# Designing a minibinder against the Os11g0173750 protein

The target, Os11g0173750 protein from Poaceae (possibly a single domain of it): MQSVECAGGGQISTAADVYSFGVVLLEIFIRRRPTDDMFKDGLSIAKFTEMNIPDKMLQIVDPQLVQELSLCKEDSVINDENGAQCVLSVLNIGLCCTDSAPSKRISMQEAADKLHTIRDSYLRGY

The starting binder, 66 residues long: MSKKYFLLFLSLIVEISEDYDEEVLKLALKVIDAESDEEMIKVIKKSKGKGTLKKRFKKMVKELEQ

Co-folded model of the target and the binder:
Amino acid sequence: MQSVECAGGGQISTAADVYSFGVVLLEIFIRRRPTDDMFKDGLSIAKFTEMNIPDKMLQIVDPQLVQELSLCKEDSVINDENGAQCVLSVLNIGLCCTDSAPSKRISMQEAADKLHTIRDSYLRGY
Amino acid sequence: MSKKYFLLFLSLIVEISEDYDEEVLKLALKVIDAESDEEMIKVIKKSKGKGTLKKRFKKMVKELEQ
């Protein structure tokens, strides 16, 4: 049996699902609630993220995660360079999911494919 | 977020993207924000997510206990 409920409002409902998923992806790594006072007057977590990656990624990502993955290291030994790339890639997926224009958002399947690749890449780099 | 938790969460977001469930997404956020195992267990007990995803959250809790 096909997903009748998804078909009934699928396109719009699917785009809204993608948006909500993308916000969660951003929120997980940034550790700021979308309702945070900094996100008023037109600033969203998506815009905040877009403005700060890649150059300032480590300044907006969860400090504990930065430390645990050794993302902010000055020596030439990059203990988890794959971790930095993984976080950046997931944040970029979150941005692709939260485009203000619903027609420009990637599909949930496309997000899944990209996230699957990111996870596999990260695990192989061990 | 600890590195172990980060790895488990990567697997979880792939599962969610393949079988989207808004309530499981919200649960993931609450689990990440929990500051104690007791709070995490309470959040998971209240969850109504899909069985497979709920099972993965329980695995995550057990790893935090270890």
């Amino acid at each position: 049996m096909q997903s009748v409920e998804c078909a009934g409002g699928g396109q719009i409902s699917t785009a809204a699902d993608v948006y909500s998923f993308g916000v969660v992806l951003l929120e997980i790594f940034i550790r700021r609630r979308p309702t945070d006072d900094m996100f008023k007057d037109g600033l969203s977590i998506a815009k905040f993220t877009e403005m700060n990656i890649p150059d300032k990624m480590l300044q907006i990502v969860d400090p504990q995660l930065v430390q645990e993955l050794s993302l902010c290291k000055e020596d030439s030994v990059i203990n988890d360079e794959n971790g930095a790339q993984c976080v950046l890639s997931v944040l970029n997926i979150g941005l692709c999911c939260t485009d203000s224009a619903p027609s420009k958002r990637i599909s949930m399947q496309e997000a899944a494919d990209k996230l699957h690749t990111i996870r596999d890449s990260y695990l192989r780099g061990y | 977020m600890s590195k172990k938790y980060f790895l488990l969460f990567l697997s979880l977001i792939v599962e969610i993207s393949e079988d989207y469930d808004e309530e499981v997404l919200k649960l993931a956020l609450k689990v990440i924000d929990a500051e104690s195992d007791e709070e995490m267990i309470k959040v998971i007990k209240k969850s109504k997510g899909k069985g497979t995803l709920k099972k993965r959250f329980k695995k995550m809790v057990k790893e935090l206990e270890q």

The site is mostly helical. The binder's first helix lies across a hydrophobic surface that includes target F21, L25, I28, F29, L115 and Y122, while its second helix covers target V24 and reaches the charged E27 and R31.

All structures and effects on binding here are computed predictions, not measurements.

## Trial 1: L7A + I13W + D33G

L7A + I13W + D33G on the binder: predicted binding is down against the running best, the starting design. Originally, binder L7 rests on target Y122, I13 meets target L25, and D33 forms a salt bridge with target R31. The variant has no reliable pose. Tryptophan may crowd the interface, but no single swap can be blamed, and all are dropped.

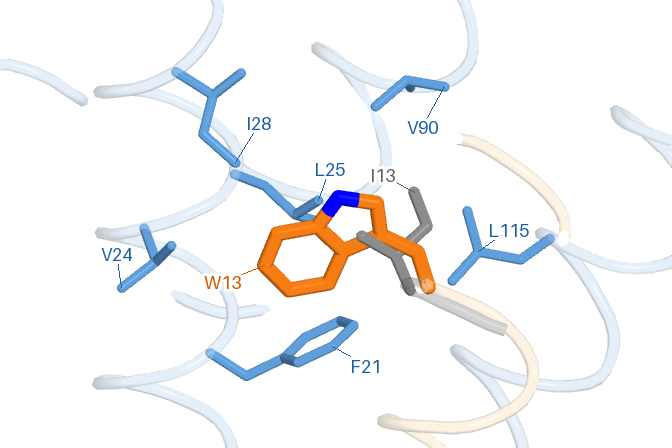
I13W near target F21, L25 and I28, with the old side chain gray, the new one orange and target residues blue. Throughout, dashed lines are the polar contacts of just the one model drawn; a bond that most other predictions lack is treated as absent in the text.

## Trial 2: L29Q + D33N

Under L29Q + D33N, predicted affinity for the target holds steady. Binder Q29 keeps leucine's contact with target V24 but loses E27. Binder N33 gives up the salt bridge and only grazes target R33. That bridge seems dispensable, although contacts also change elsewhere. The starting design remains the running best.

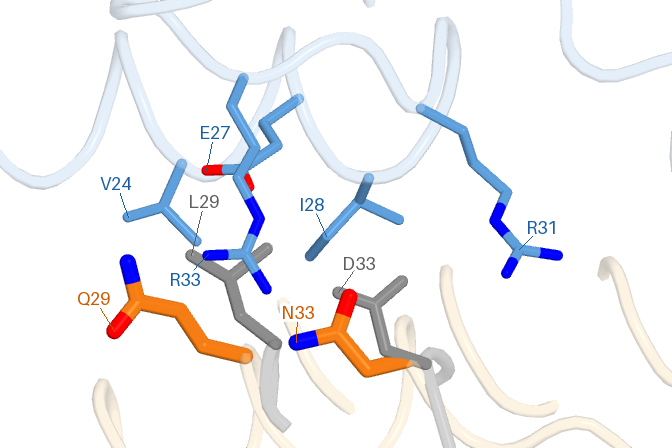
L29Q + D33N beside target V24, E27, R31 and R33.

## Trial 3: L25F + L29V + D33E

When you put L25F + L29V + D33E into the binder, predicted affinity falls. The original residues, all in helix 2, engage target F21, V24, E27 and R31. Reshaping them together may spoil the helix's fit, but the variant cannot be placed with confidence. It is discarded.

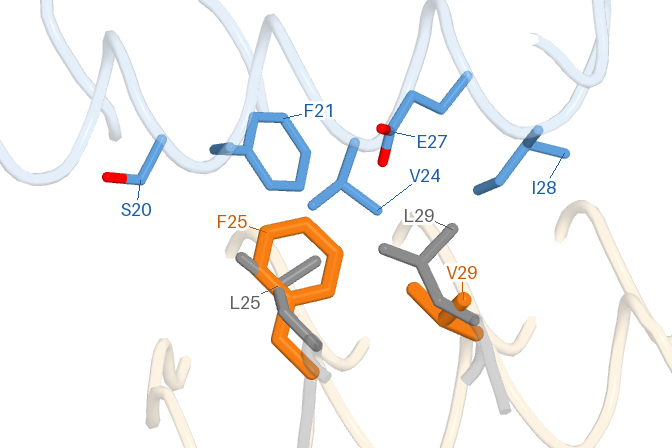
L25F + L29V beside target F21, V24 and E27.

## Trial 4: F9R

The F9R variant is predicted to be a stronger binder than the running best. In helix 1, binder F9 simply leans on target I28. Arginine keeps that contact, extends along target F29 and L65, forms a salt bridge with D62, and hydrogen-bonds to Q64 and the I28 backbone. Its nonpolar stem and charged tip appear to suit this border between hydrophobic and polar surface, despite the like charge of target R31 nearby. F9R is carried forward.

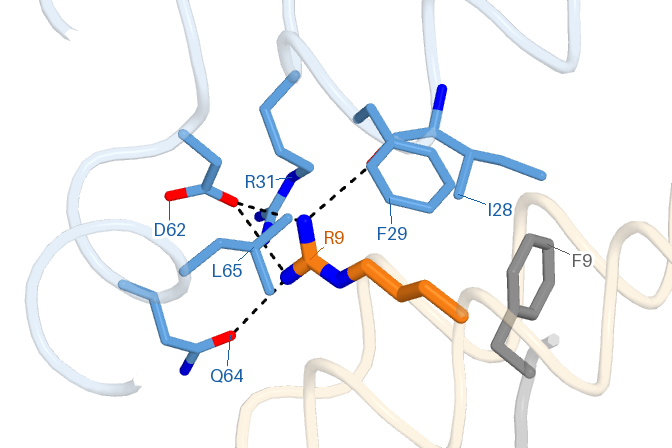
F9R among target I28, F29, R31, D62, Q64 and L65.

## Trial 5: S2A + E22T + D33N

The S2A + E22T + D33N variant is expected to bind about as well as the running best. Binder positions 2 and 22 make little or no contact before or after. Position 33 trades a salt bridge, now with target R33, for a hydrogen bond to target R32, again suggesting that its charge matters little. None is kept.

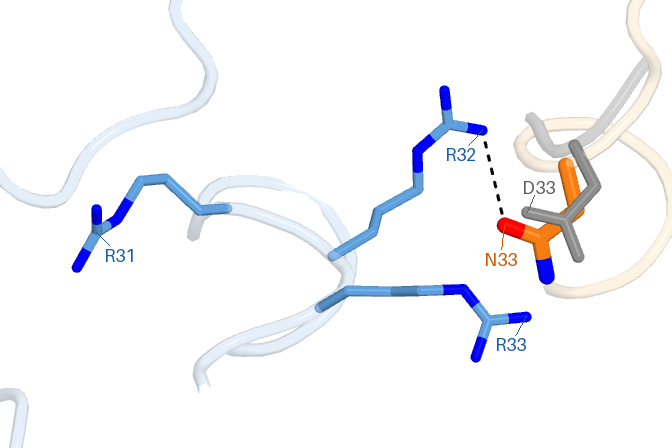
D33N beside target R31, R32 and R33.

## Trial 6: S2P + K3D + L12E

Basically, S2P + K3D + L12E pushes predicted binding upward. The pose shifts: whereas binder S2 only brushes target E68, P2 nestles against target Y122, L123 and Y126. Binder D3 hydrogen-bonds to target Y122 as K3 did, now through its backbone, though it sits near the like-charged target E68. Binder position 12 gains a faint contact with target I28.

Proline rings pair well with aromatic side chains, a plausible but unisolated source of the gain. All three swaps are kept.

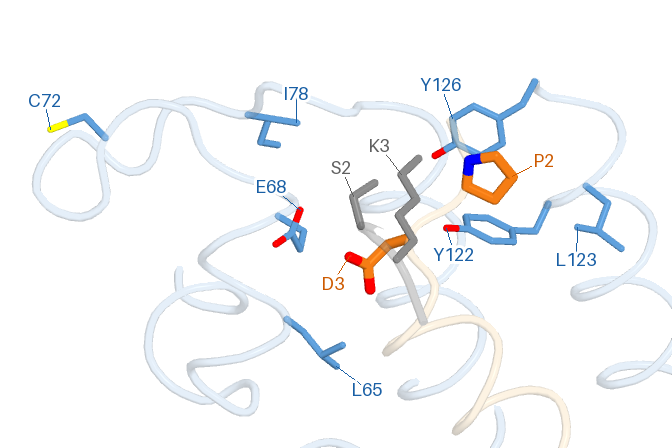
S2P + K3D near target E68, Y122, L123 and Y126.

## Trial 7: L10W + L25I

L10W + L25I on the binder: predicted binding is far down against the running best. Binder L10 normally meets target I118 and R119, and binder L25 meets target D17, S20 and F21. No dependable pose emerges afterward. Tryptophan's bulk or isoleucine's branching near the backbone could be responsible, and both are dropped.

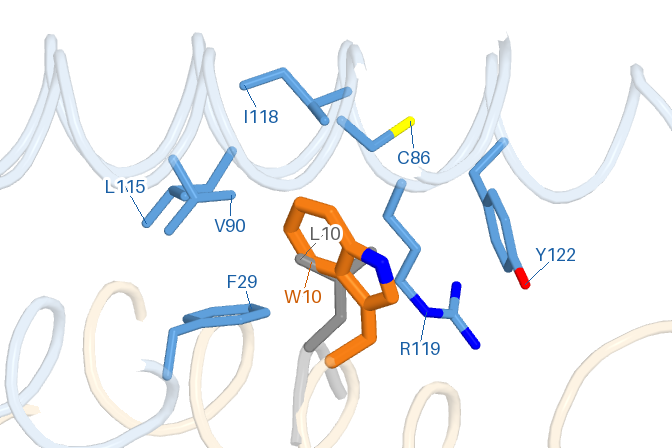
L10W among target F29, C86, I118, R119 and Y122.

## Trial 8: E63R

Under E63R, computed affinity holds steady. Binder E63, in helix 4, has no lasting target contact, and arginine only brings a positive charge near target R31. The position seems peripheral, and the swap is not kept.

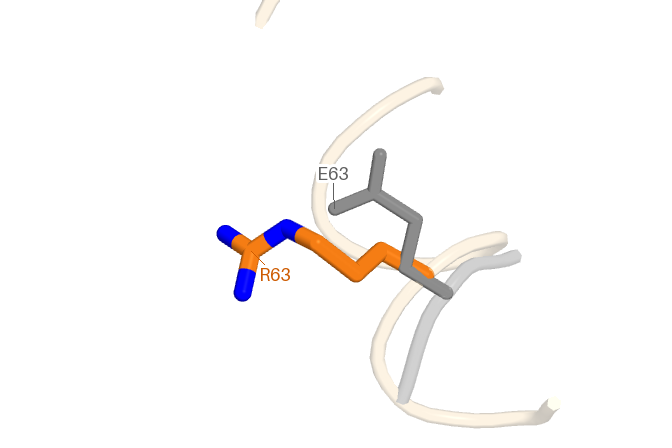
E63R, with the old binder laid onto the new pose and no target residue close enough to draw.

## Trial 9: V14Y + S17F + A28S

When you put V14Y + S17F + A28S into the binder, modelled affinity falls. Binder Y14 adds contact with target H116 and a hydrogen bond to the L115 backbone, F17 adds target M108, A111 and L115, and position 28 stays marginal. However, binder P2 loses target Y122 and Y126, and R9 loses its hydrogen bond to target I28. Bulk at one end of helix 1 may unseat the other. The running best stands.

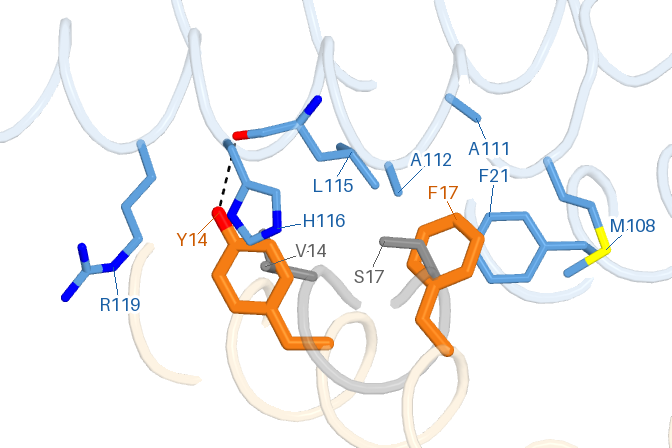
V14Y + S17F against target F21, M108, L115 and H116.

## Trial 10: L53H

The L53H variant is predicted to be a much weaker binder than the running best. Binder L53 reaches from helix 4 to target V24, and with histidine there, no credible pose remains. A polar ring probably suits this hydrophobic contact poorly, and it may also disturb the binder's fold. Leucine stays.

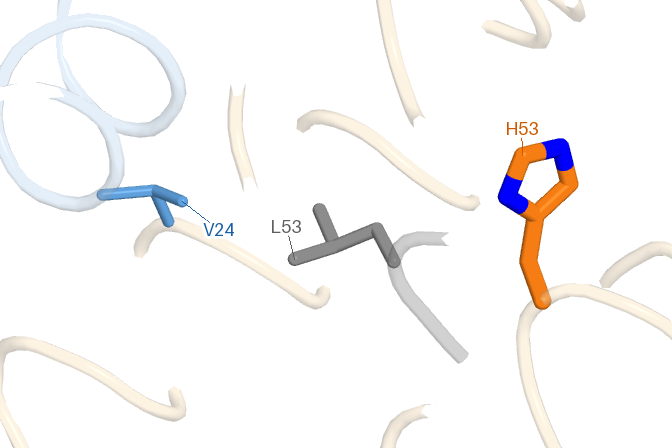
L53H beside target V24, with the variant laid onto the earlier design's pose.

## Trial 11: V14I + I44L + L53V

The V14I + I44L + L53V variant is expected to bind far less avidly than the running best. Beforehand, binder V14 touches target L115 and R119, I44 has no stable target partner, and L53 touches target V24. The new pose is uncertain. Trial 10 makes the loss of L53 a suspect, but the swaps cannot be separated here. None is kept.

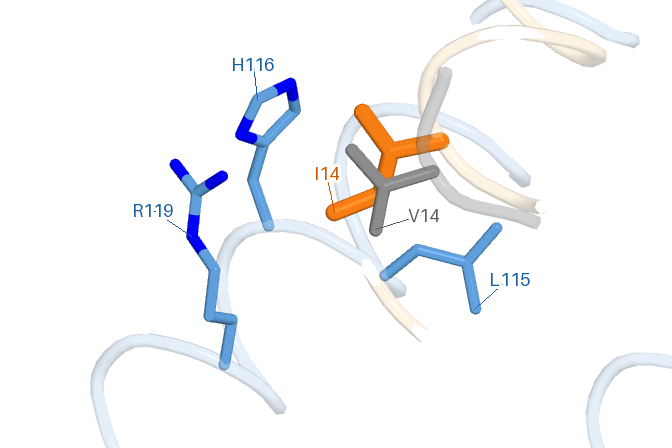
V14I beside target L115, H116 and R119.

## Trial 12: D37T + L53Y

Basically, D37T + L53Y pushes predicted binding downward. Binder position 37 loses its hydrogen bond to target T35, and position 53 loses target V24. The pose shifts, bringing binder Y5 onto target D62 and L65 but costing contacts at binder L7 and R9. The exchange appears unfavorable, and both swaps are dropped.

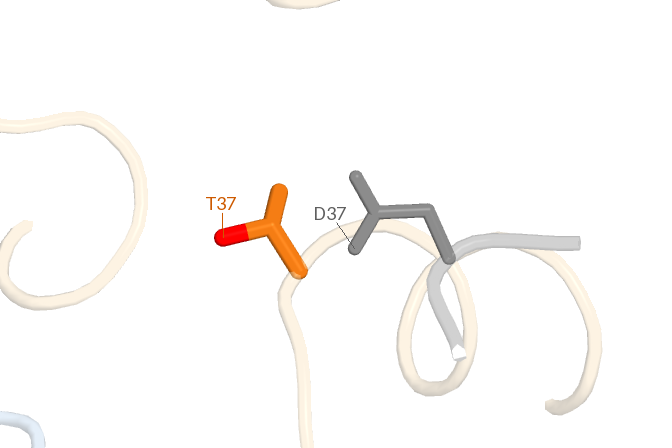
D37T, with the old binder laid onto the new pose and no target residue within drawing range.

## Trial 13: M1P + F6L

M1P + F6L on the binder: predicted binding is up against the running best. Binder position 1 only skims target Y126 either way. Binder L6 retains phenylalanine's contacts with target F29, C86, V87 and Y122 and adds G83, while binder L10 gains target C86 and Y122 and loses I118. The smaller leucine may let the helix settle better, though it is not tested alone. Both swaps are carried forward.

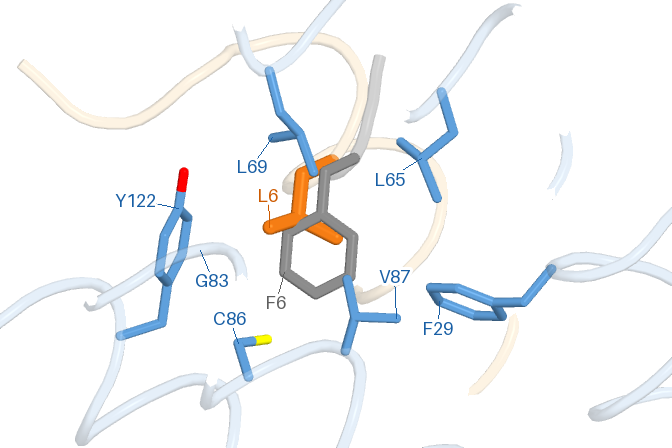
F6L among target F29, G83, C86, V87 and Y122.

## Trial 14: I13A + V14I + I32A

Under I13A + V14I + I32A, predicted affinity goes up. Binder I14 adds target R119 to valine's contacts with L115 and H116. The alanines make only light contact, whereas binder I13 pressed on target L25, I28, F29, V90 and L115, and I32 on target V23, V24 and E27.

The contacts do not fully explain the gain. Smaller side chains may let neighbors seat better, since binder L10 now reaches target F29 and E12 rests on target I28. All three swaps are kept.

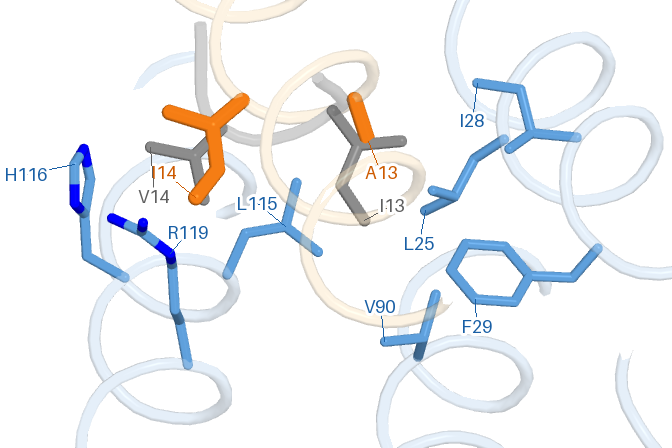
I13A + V14I near target L25, I28, L115, H116 and R119.

## Trial 15: Y5F + R56E

When you put Y5F + R56E into the binder, predicted affinity falls sharply. Binder position 5 stays against target E68 but loses its hydroxyl. Binder R56 hydrogen-bonds to the target E27 backbone and lies on I28, and E56 does neither. Glutamate cannot donate that bond and may be repelled by target E27, although Y5F could also contribute. Both are dropped.

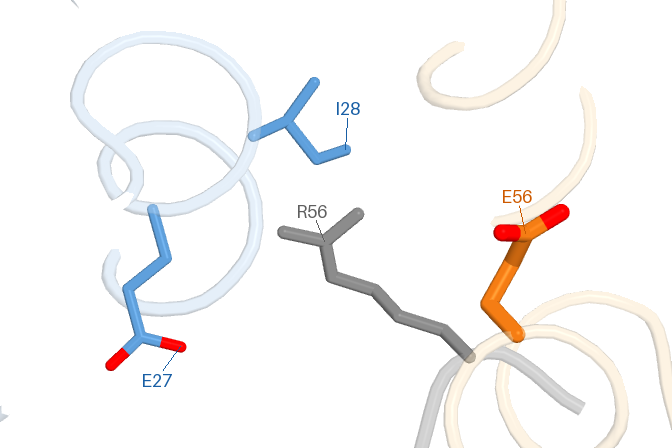
R56E beside target E27 and I28.

## Trial 16: S17P + D37S

The S17P + D37S variant is modelled as a much weaker binder than the running best. Binder P17 keeps serine's contacts with target F21 and A112 and adds M108, but proline lacks a backbone NH and may distort helix 1. Binder S37 loses aspartate's salt bridge to target R33 and hydrogen bond to T35. Either could matter, and neither is kept.

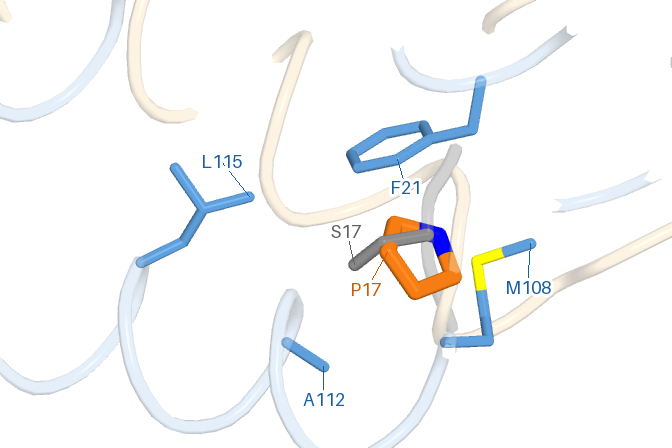
S17P near target F21, M108, A112 and L115.

## Trial 17: Y5F + D33E

The Y5F + D33E variant is expected to bind far less avidly than the running best. Binder position 5 still meets target E68, and position 33 has no persistent contact before or after, so local contacts explain little. The pose shifts, separating binder L10 from target F29 and binder E18 from target H116. The running best stands.

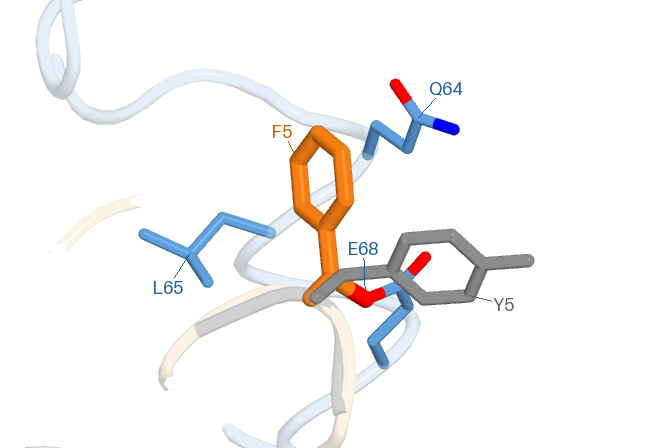
Y5F beside target Q64, L65 and E68.

## Trial 18: L25V

Basically, L25V pushes computed binding downward. Binder L25 spans target D17, S20 and F21, with a backbone hydrogen bond to S20, whereas valine keeps only D17. It seems too short for this patch, and new hydrogen bonds from binder Y20 do not compensate. Leucine stays.

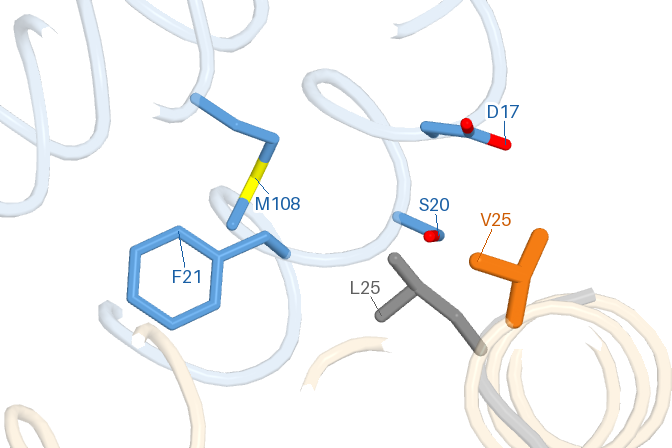
L25V near target D17, S20, F21 and M108.

## Trial 19: Y5F + L7F + D33E

Y5F + L7F + D33E on the binder: predicted binding is far down against the running best. The binder takes a different pose. Its F5 adds target L65 and L69 to E68, position 7 leaves target Y122 and L123 for R119, and position 33 remains unengaged. The new contacts apparently cannot replace the old arrangement, and the swaps are dropped.

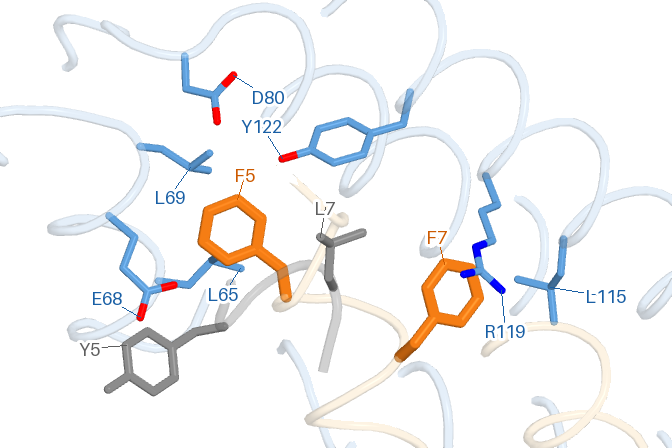
Y5F + L7F near target L65, E68, L69, R119 and Y122.

## The overall best design

The best design comes from trial 14 and is predicted to bind far better than the start. It carries M1P + S2P + K3D + F6L + F9R + L12E + I13A + V14I + I32A.

Its sequence: PPDKYLLLRLSEAIEISEDYDEEVLKLALKVADAESDEEMIKVIKKSKGKGTLKKRFKKMVKELEQ

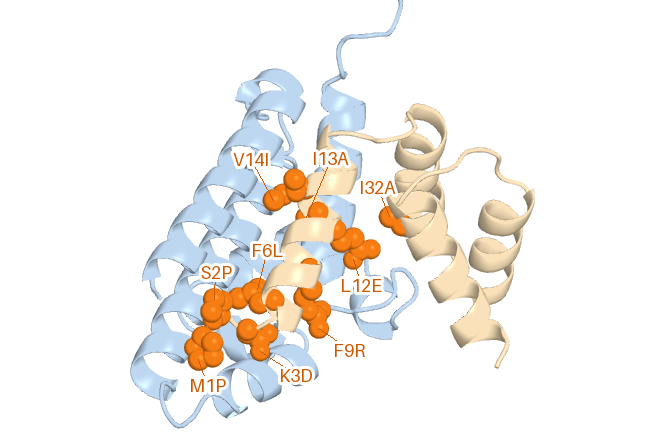
The final complex, with the target pale blue, the binder pale orange and side chains that differ from the start as orange spheres.

## What this target wants from a binder

The predictions favor a first helix with modestly sized aliphatic side chains: binder L6 and L10 against target F29 and C86, L7 against target Y122 and L123, and I14 against target L115, H116 and R119. Alanine is enough at binder positions 13 and 32, and proline at position 2 suits target Y122 and Y126. These preferences come from grouped swaps. The only isolated gain is arginine at binder position 9, which combines hydrophobic packing with a salt bridge to target D62.

Beyond that helix, single swaps support leucine at binder position 25, over target D17, S20 and F21, and at position 53, against target V24. Less directly, the predictions favor an acidic binder D37 facing target R33 and T35, and a basic binder R56 facing the target E27 backbone.

They argue against large aromatics at binder positions 7, 10, 13, 14, 17, 25 and 53, and against proline at 17, although each is tried only alongside other swaps. Binder Y5 is also worth keeping, since every variant containing Y5F is predicted to bind far worse, even though its contact with target E68 survives.